# Varying an antibody against ribosomal protein uL30

The target is uL30, a protein of the large subunit of the bacterial ribosome.

Target sequence: MGKKVLVIKQIRSGIGRPEKHKRILKSLGFRKLNQVRVVDDVPEIRGQINKIPHLVEILEEKEVD

The site lies mostly on strands, where the hydrophobic target residues V36, V38 and L59 sit among charged ones such as K9, R37, E57 and E60. The binder is an antibody Fv, numbered sequentially along each chain.

Starting design: VH: QVQLVQSGAEVKKPGASVKVSCKASGYTFTRYYINWMRQAPGQGLEWMGWIDAEDGKTTYADKFQGRVTFTLDTSISTAYMELSRLRSDDTAVYYCARGLTAYPEIGLHYWGQGTLVTVSS VL: DVVMTQSPLSLPVTLGQPASISCRSSQSLLDGDDVNFLHWYLQKPGQSPQLLIYLNFLRRSGVPDRFSGSGSGTDFTLKISRVEAEDVGVYYCMQSLELPYTFGQGTKLEIK

The predicted pose of the binder on its target:
Amino acid sequence: MGKKVLVIKQIRSGIGRPEKHKRILKSLGFRKLNQVRVVDDVPEIRGQINKIPHLVEILEEKEVD
Amino acid sequence: QVQLVQSGAEVKKPGASVKVSCKASGYTFTRYYINWMRQAPGQGLEWMGWIDAEDGKTTYADKFQGRVTFTLDTSISTAYMELSRLRSDDTAVYYCARGLTAYPEIGLHYWGQGTLVTVSS
Amino acid sequence: DVVMTQSPLSLPVTLGQPASISCRSSQSLLDGDDVNFLHWYLQKPGQSPQLLIYLNFLRRSGVPDRFSGSGSGTDFTLKISRVEAEDVGVYYCMQSLELPYTFGQGTKLEIK
Repeated sequence: MGKKVLVIKQIRSGIGRPEKHKRILKSLGFRKLNQVRVVDDVPEIRGQINKIPHLVEILEEKEVD
Repeated sequence: QVQLVQSGAEVKKPGASVKVSCKASGYTFTRYYINWMRQAPGQGLEWMGWIDAEDGKTTYADKFQGRVTFTLDTSISTAYMELSRLRSDDTAVYYCARGLTAYPEIGLHYWGQGTLVTVSS
Repeated sequence: DVVMTQSPLSLPVTLGQPASISCRSSQSLLDGDDVNFLHWYLQKPGQSPQLLIYLNFLRRSGVPDRFSGSGSGTDFTLKISRVEAEDVGVYYCMQSLELPYTFGQGTKLEIK
């Protein structure tokens, strides 16, 4: 069974953004602008990303063995 | 189907310039970087730089700064690499490549077939 | 510049046997928590390089699952669980953490 992942990137700074959005960035593991992360493709993570679509972009949806 | 097709082989004398073309098809040309690499005969790969097809901004590896120029013709989805003041150690196969995504740090997925440039006196 | 050092430079392998290629970087390629900007390419004889593995562990679509990447930071390994004739060529690692992007010197895999 393959595990589904998302390749995601922080595309805008969290500086000057609502604290809720900064916490979502941190919970996704982002520490700086332009950082790339590989995260599990699960409803919880997608929900977090969907709350900050102006700050985070999904680059690729991938299945990993 | 993404394709990068490069211009044909060139033979040049030292001191001349060469301009290699890279014609893209099968994707939105302006959304991706075009990277340029070279490979001397029997040697490894060397990254020369890139051009952002969206705005034409270039980045050159320091080794090539001042001798290489990357340009675009977006009307025909084509990128160009011009290398000037050629020396014999510029003899190499030159490649263009596009990243996997719009973000080139994620990997170079699509490569042109390569263009041999031979510099000899 | 980040220096990428591969070993071995020549790798003769018996068909059906495993193979491992090492790539070592002069500085960590880990940016953030667990993403390494390290990629593997195969250049088959007479062909352009082709991407096999990106971000150290993601396999390009169409690449057989006998290829896998492992390691982190400064030490990386490309593994081929069972070498096939079509795997012959030169393998390169590449880092994309810092400009200029840099490649290892290559590992030539041959069937003995």

All structures and outcomes here are computed by a structural model, so they are plausible but unmeasured. Each round makes a mutation in the best design so far, the incumbent.

## 1. Light-chain F37E

Light-chain F37, in CDR-L1, rests against target V36. What happens when glutamate replaces the ring?

Result: The variant is a far poorer predicted binder, with no reliable placement on the target. A charge probably sits badly against hydrophobic valine.

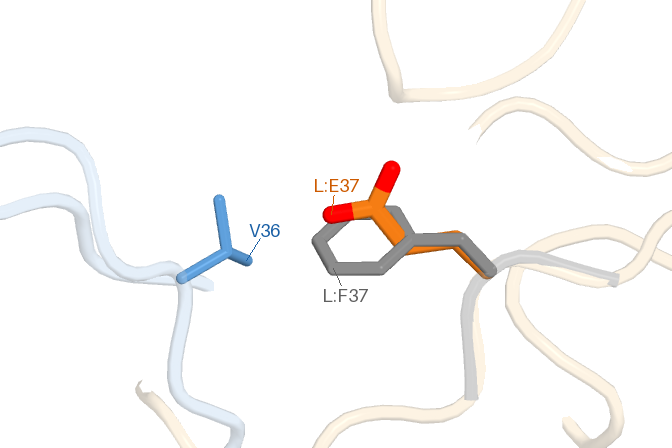
Light-chain F37E beside target V36, with the old side chain gray, the new one orange and the target blue. Throughout, dashed lines are the polar contacts of just the one model drawn; a bond that most other predictions lack is treated as absent in the text.

## 2. Light-chain F37W

Tryptophan offers target V36 a larger aromatic surface than light-chain F37 does. How does it fare?

Result: This too is a far poorer predicted binder, and its pose is uncertain. The double ring may be too bulky for the space.

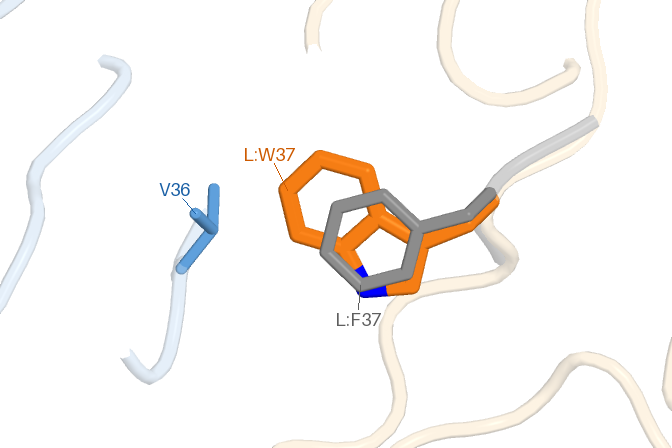
Light-chain F37W beside target V36.

## 3. Light-chain L58Y

Light-chain L58, in CDR-L2, only grazes target V5, V7, K62 and V64. What does a tyrosine do here?

Result: It gives a much poorer predicted binder that cannot be placed with confidence. Light contact need not mean spare room, and the rigid ring may crowd its neighbours.

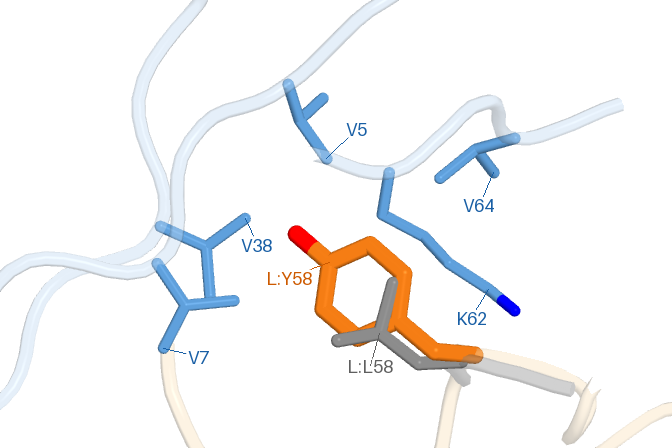
Light-chain L58Y among target V5, V7, V38, K62 and V64.

## 4. Heavy-chain Y103F

Heavy-chain Y103, in CDR-H3, lies against target K9, E57 and L59 and hydrogen-bonds to E57. What follows from removing only its hydroxyl?

Result: The design becomes a far poorer predicted binder, without a dependable pose. Since phenylalanine keeps the ring, the hydroxyl's bond to target E57 is probably important.

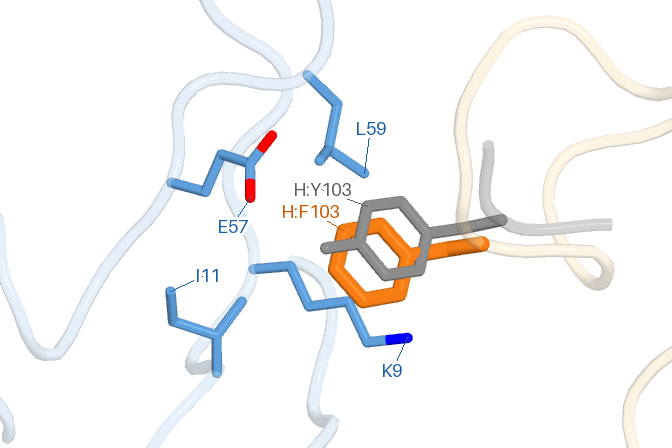
Heavy-chain Y103F with target K9, I11, E57 and L59.

## 5. Light-chain F37L

Leucine is hydrophobic but not aromatic. How does it compare with light-chain F37 against target V36?

Result: The leucine variant is a poorer predicted binder, though the drop is smaller than with glutamate or tryptophan. Its pose is also uncertain. Together, these mutations suggest that phenylalanine's size and flat shape matter alongside its hydrophobicity.

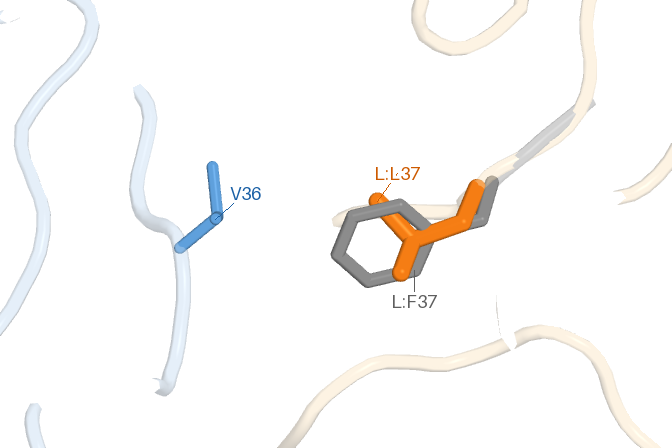
Light-chain F37L next to target V36.

## 6. Light-chain Y54G

Light-chain Y54, a framework residue, leans on target E60 and hydrogen-bonds to it. What if glycine takes its place?

Result: A far poorer predicted binder emerges, with no clear docking position. Glycine has no side chain to make these contacts and may also loosen the local backbone.

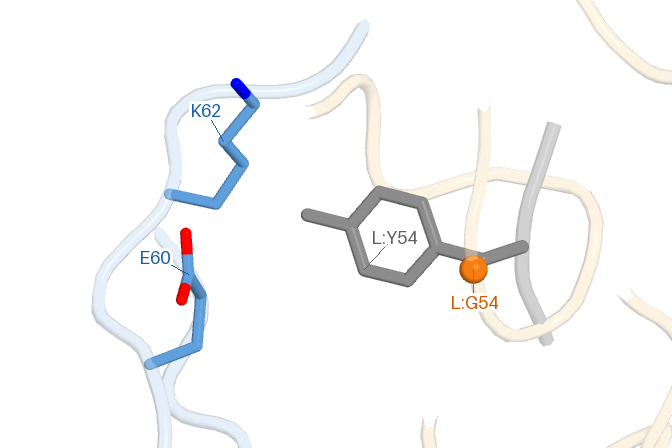
Light-chain Y54G with target E60 and K62.

## 7. Light-chain D34N

Light-chain D34, in CDR-L1, forms a salt bridge with target R37. What happens with asparagine, similar in shape but neutral?

Result: The variant is a better predicted binder and replaces the starting design as the incumbent. Light-chain N34 lies against target R37 and hydrogen-bonds to the backbone of target V38. An amide can donate a hydrogen bond where a carboxylate cannot, which may outweigh the lost salt bridge.

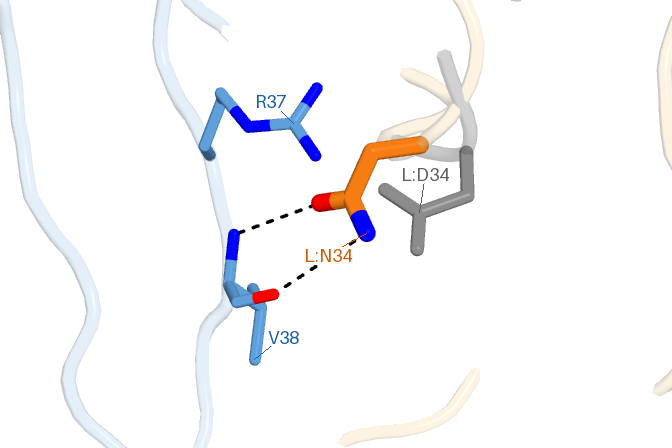
Light-chain D34N with target R37 and V38.

## 8. Light-chain R59W

Light-chain R59, in CDR-L2, makes a backbone hydrogen bond to target K62 and a salt bridge with target D65. How does tryptophan do here?

Result: It yields a far poorer predicted binder, whose position on the target is unresolved. Loss of the positive charge is a likely cause, and bulk may contribute.

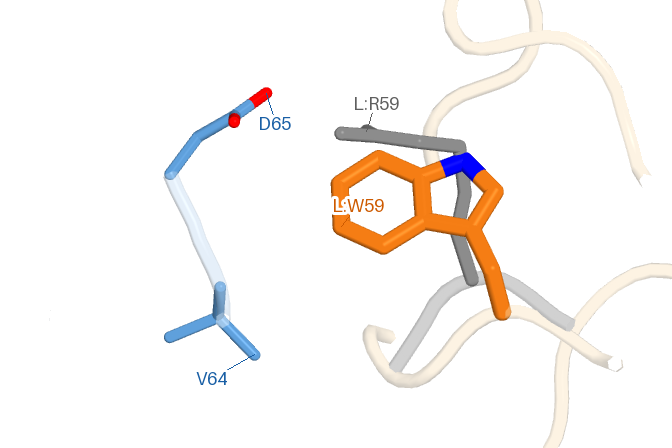
Light-chain R59W near target V64 and D65.

## 9. Light-chain R59Y

Tyrosine is smaller than tryptophan and carries a hydroxyl. What if it replaces light-chain R59, the partner of target K62 and D65?

Result: Again the design is a far poorer predicted binder. The backbone bond to target K62 survives but the salt bridge goes, pointing to charge as what both aromatics lack. Arginine may also offset repulsion between light-chain D65 and the nearby target D65.

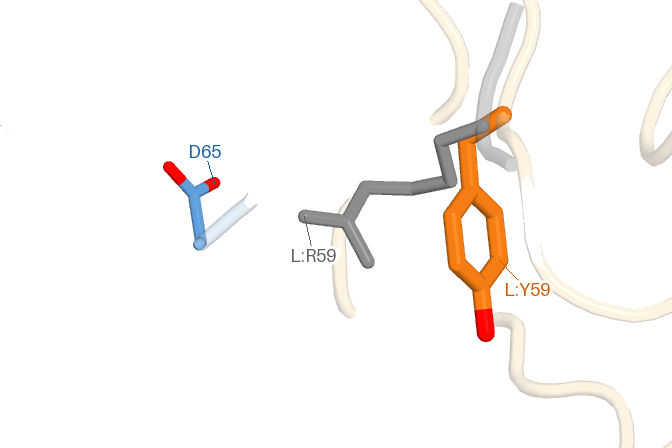
Light-chain R59Y near target D65.

## 10. Light-chain D31E

Light-chain D31, in CDR-L1, has a salt bridge with target K32. What comes of putting the same charge on a longer side chain?

Result: Glutamate makes a better predicted binder, so the incumbent now carries light-chain D31E and D34N. In place of the salt bridge, light-chain E31 rests on target Q35 and hydrogen-bonds to the backbone of target V36. The extra length probably brings that strand within reach.

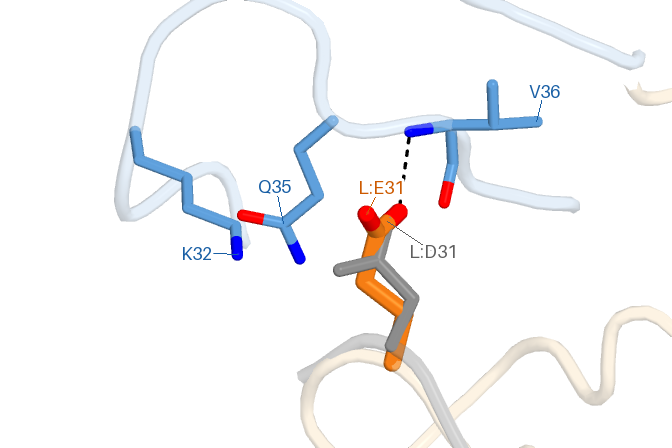
Light-chain D31E with target K32, Q35 and V36.

## 11. Light-chain E31F

Light-chain E31 now touches target Q35 and bonds to the target V36 backbone. How does phenylalanine compare?

Result: This variant is a poorer predicted binder. The ring contacts target K32 and Q35, while light-chain V35 gains contact with target V36 and light-chain Y54 with target K62. The added packing apparently does not repay the lost hydrogen bond.

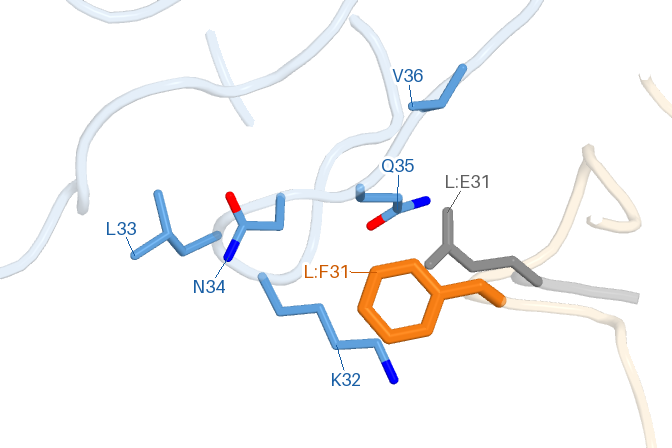
Light-chain E31F alongside target K32, L33, N34, Q35 and V36.

## 12. Light-chain N34F

Light-chain N34 sits against target R37 and bonds to the target V38 backbone. What does phenylalanine do at this position?

Result: It produces a much poorer predicted binder. The ring meets target G29 and R37, but the backbone bond is gone. Light-chain E31 trades its bond to the target V36 backbone for one to target Q35, light-chain D33 loses its salt bridge with target R37, and light-chain V35 leaves target V38. Although light-chain Y54 gains contact with target K62, the ring seems to unsettle CDR-L1.

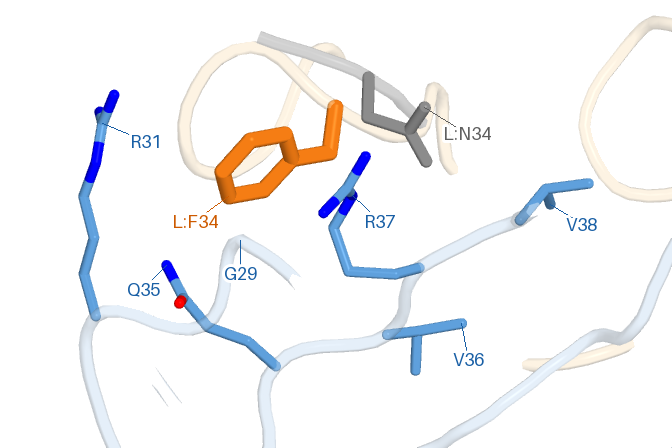
Light-chain N34F among target G29, R31, Q35, V36, R37 and V38.

## 13. Light-chain N34E

What if light-chain N34, with its contacts to target R37 and the V38 backbone, becomes the longer, negatively charged glutamate?

Result: The outcome is a far poorer predicted binder with no trustworthy pose. Glutamate cannot donate a hydrogen bond and may be too long for the site, despite the positive charge nearby.

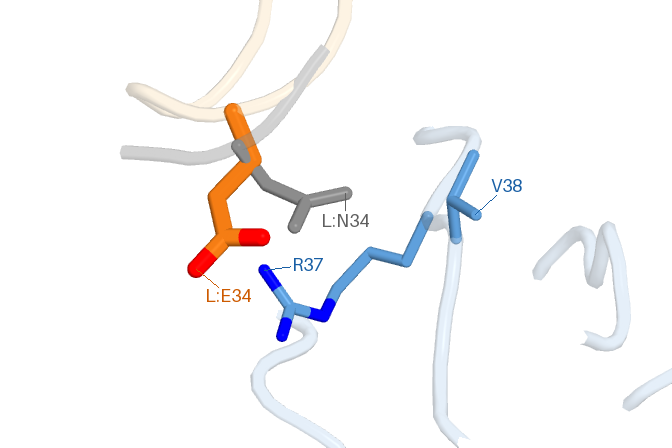
Light-chain N34E with target R37 and V38.

## 14. Heavy-chain A102R

Heavy-chain A102, in CDR-H3, has no consistent contact with the target. Does arginine here change anything?

Result: The variant is a better predicted binder, and the mutation joins the incumbent. The arginine has no lasting target contact either. Heavy-chain Y103 stops packing against target E57 while keeping its hydrogen bond, and light-chain D33 loses its salt bridge with target R37. The contacts do not explain the gain.

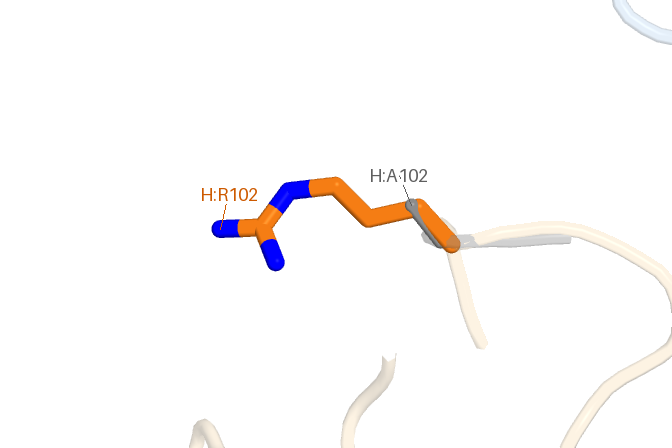
Heavy-chain A102R, with no target residue close enough to draw.

## 15. Light-chain N34D

Light-chain N34 still touches target R37 and bonds to the target V38 backbone. With the later mutations in place, how does the original aspartate fare?

Result: The reversal gives a poorer predicted binder. Aspartate contacts target R37 and restores that salt bridge, but lacks the backbone bond. Light-chain E31 gains contact with target K32, while light-chain G32 loses its backbone hydrogen bond to target R37 and light-chain V35 parts from target V38. As in round 7, the amide appears to be worth more than the charge.

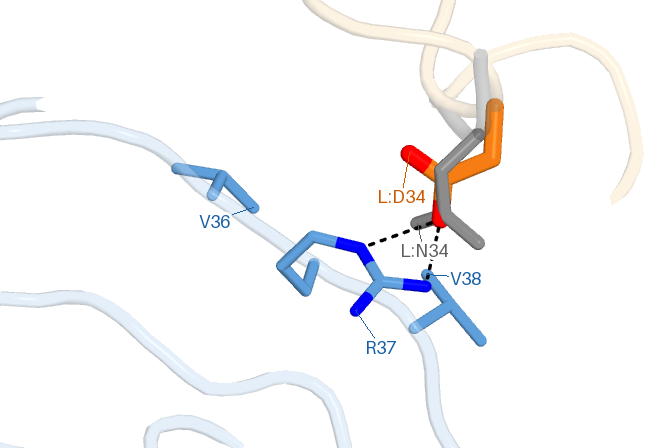
Light-chain N34D with target V36, R37 and V38.

## 16. Light-chain N34T

Threonine is neutral and polar too, but branches near the backbone. What happens when it replaces light-chain N34 against target R37 and V38?

Result: The design is a poorer predicted binder. Threonine still touches target R37 but bonds to the backbone of target V36 instead of V38. Light-chain E31 loses its hold on target Q35 and V36, and light-chain G32 its bond to target R37. Light-chain D33 gains a salt bridge with target R31 and light-chain V35 a contact with target V36, seemingly too little to offset the rearranged hydrogen bonds.

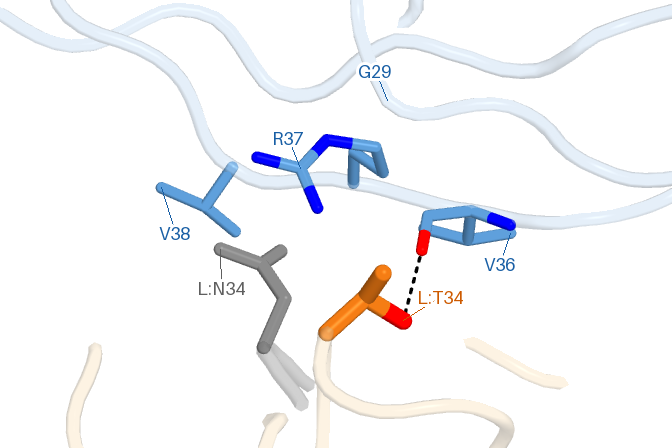
Light-chain N34T with target G29, V36, R37 and V38.

## 17. Heavy-chain T101E

Heavy-chain T101, in CDR-H3, nestles against target L59. What is the effect of glutamate?

Result: It makes a poorer predicted binder, although the contact with target L59 remains. A negative charge may be unwelcome beside that leucine and the acidic target E60.

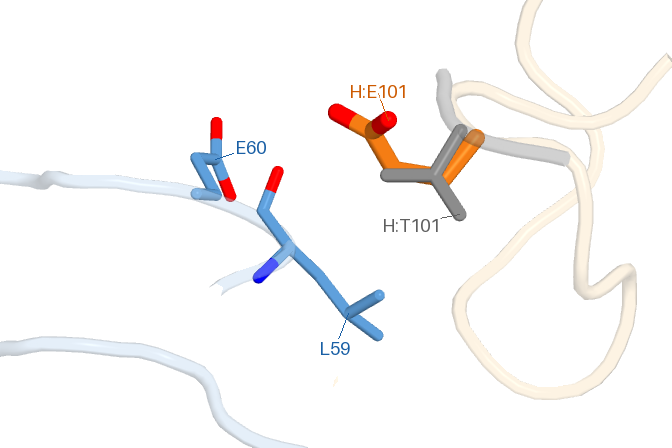
Heavy-chain T101E beside target L59 and E60.

## 18. Heavy-chain T101Y

Tyrosine presents a broader surface to target L59 than heavy-chain T101 does, without adding charge. How does it rank?

Result: This is a far poorer predicted binder. The ring touches target L59 and also E60, so the contacts alone do not account for the drop. Both replacements are larger than threonine, which suggests limited room.

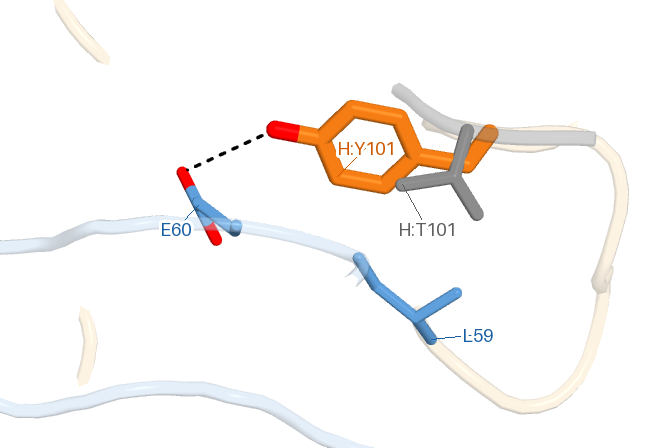
Heavy-chain T101Y beside target L59 and E60.

## The final design and what uL30 wants

The best of the series is the incumbent from round 14, carrying light-chain D31E, light-chain D34N and heavy-chain A102R. It is a far better predicted binder than the starting design, and its interface is modelled with confidence.

Final design: VH: QVQLVQSGAEVKKPGASVKVSCKASGYTFTRYYINWMRQAPGQGLEWMGWIDAEDGKTTYADKFQGRVTFTLDTSISTAYMELSRLRSDDTAVYYCARGLTRYPEIGLHYWGQGTLVTVSS VL: DVVMTQSPLSLPVTLGQPASISCRSSQSLLEGDNVNFLHWYLQKPGQSPQLLIYLNFLRRSGVPDRFSGSGSGTDFTLKISRVEAEDVGVYYCMQSLELPYTFGQGTKLEIK

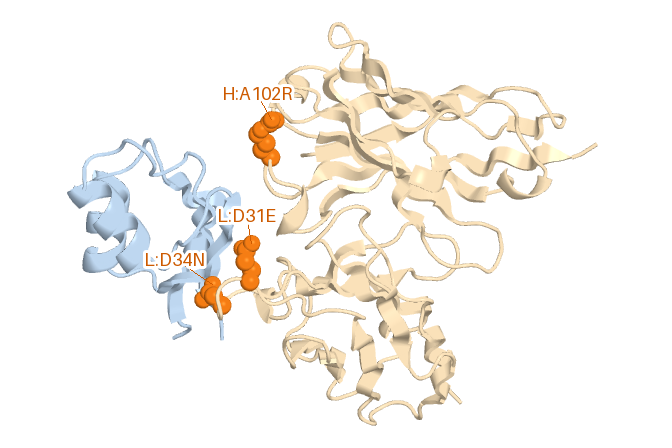
The whole final complex, with the target pale blue, the binder pale orange and the side chains that differ from the start as orange spheres.

In CDR-L1, the predictions favor polar side chains that hydrogen-bond to the target's backbone: light-chain E31 to target V36, and light-chain N34 to target V38. Both outrank aspartates that form salt bridges. Nearby, light-chain F37 covers target V36, and phenylalanine is preferred to the acidic, larger and aliphatic alternatives tried.

Along the target's C-terminal stretch, they favor hydrogen-bonding tyrosines facing glutamates, heavy-chain Y103 at target E57 and light-chain Y54 at target E60, and the positive light-chain R59 opposite target D65. Heavy-chain T101 and light-chain L58 appear best kept modest in size. Heavy-chain R102 is favored for reasons the contacts leave open. Heavy-chain E105 pairs with target K9, and heavy-chain I106 and light-chain F57 cover hydrophobic target residues, but no round tests them.

The predictions argue against stripping those tyrosines of their hydrogen bonds, and against acids at light-chain positions 34 and 37 or heavy-chain position 101. They also disfavor added aromatic bulk, which gives a poorer predicted binder wherever it is tried, even when it creates new contacts.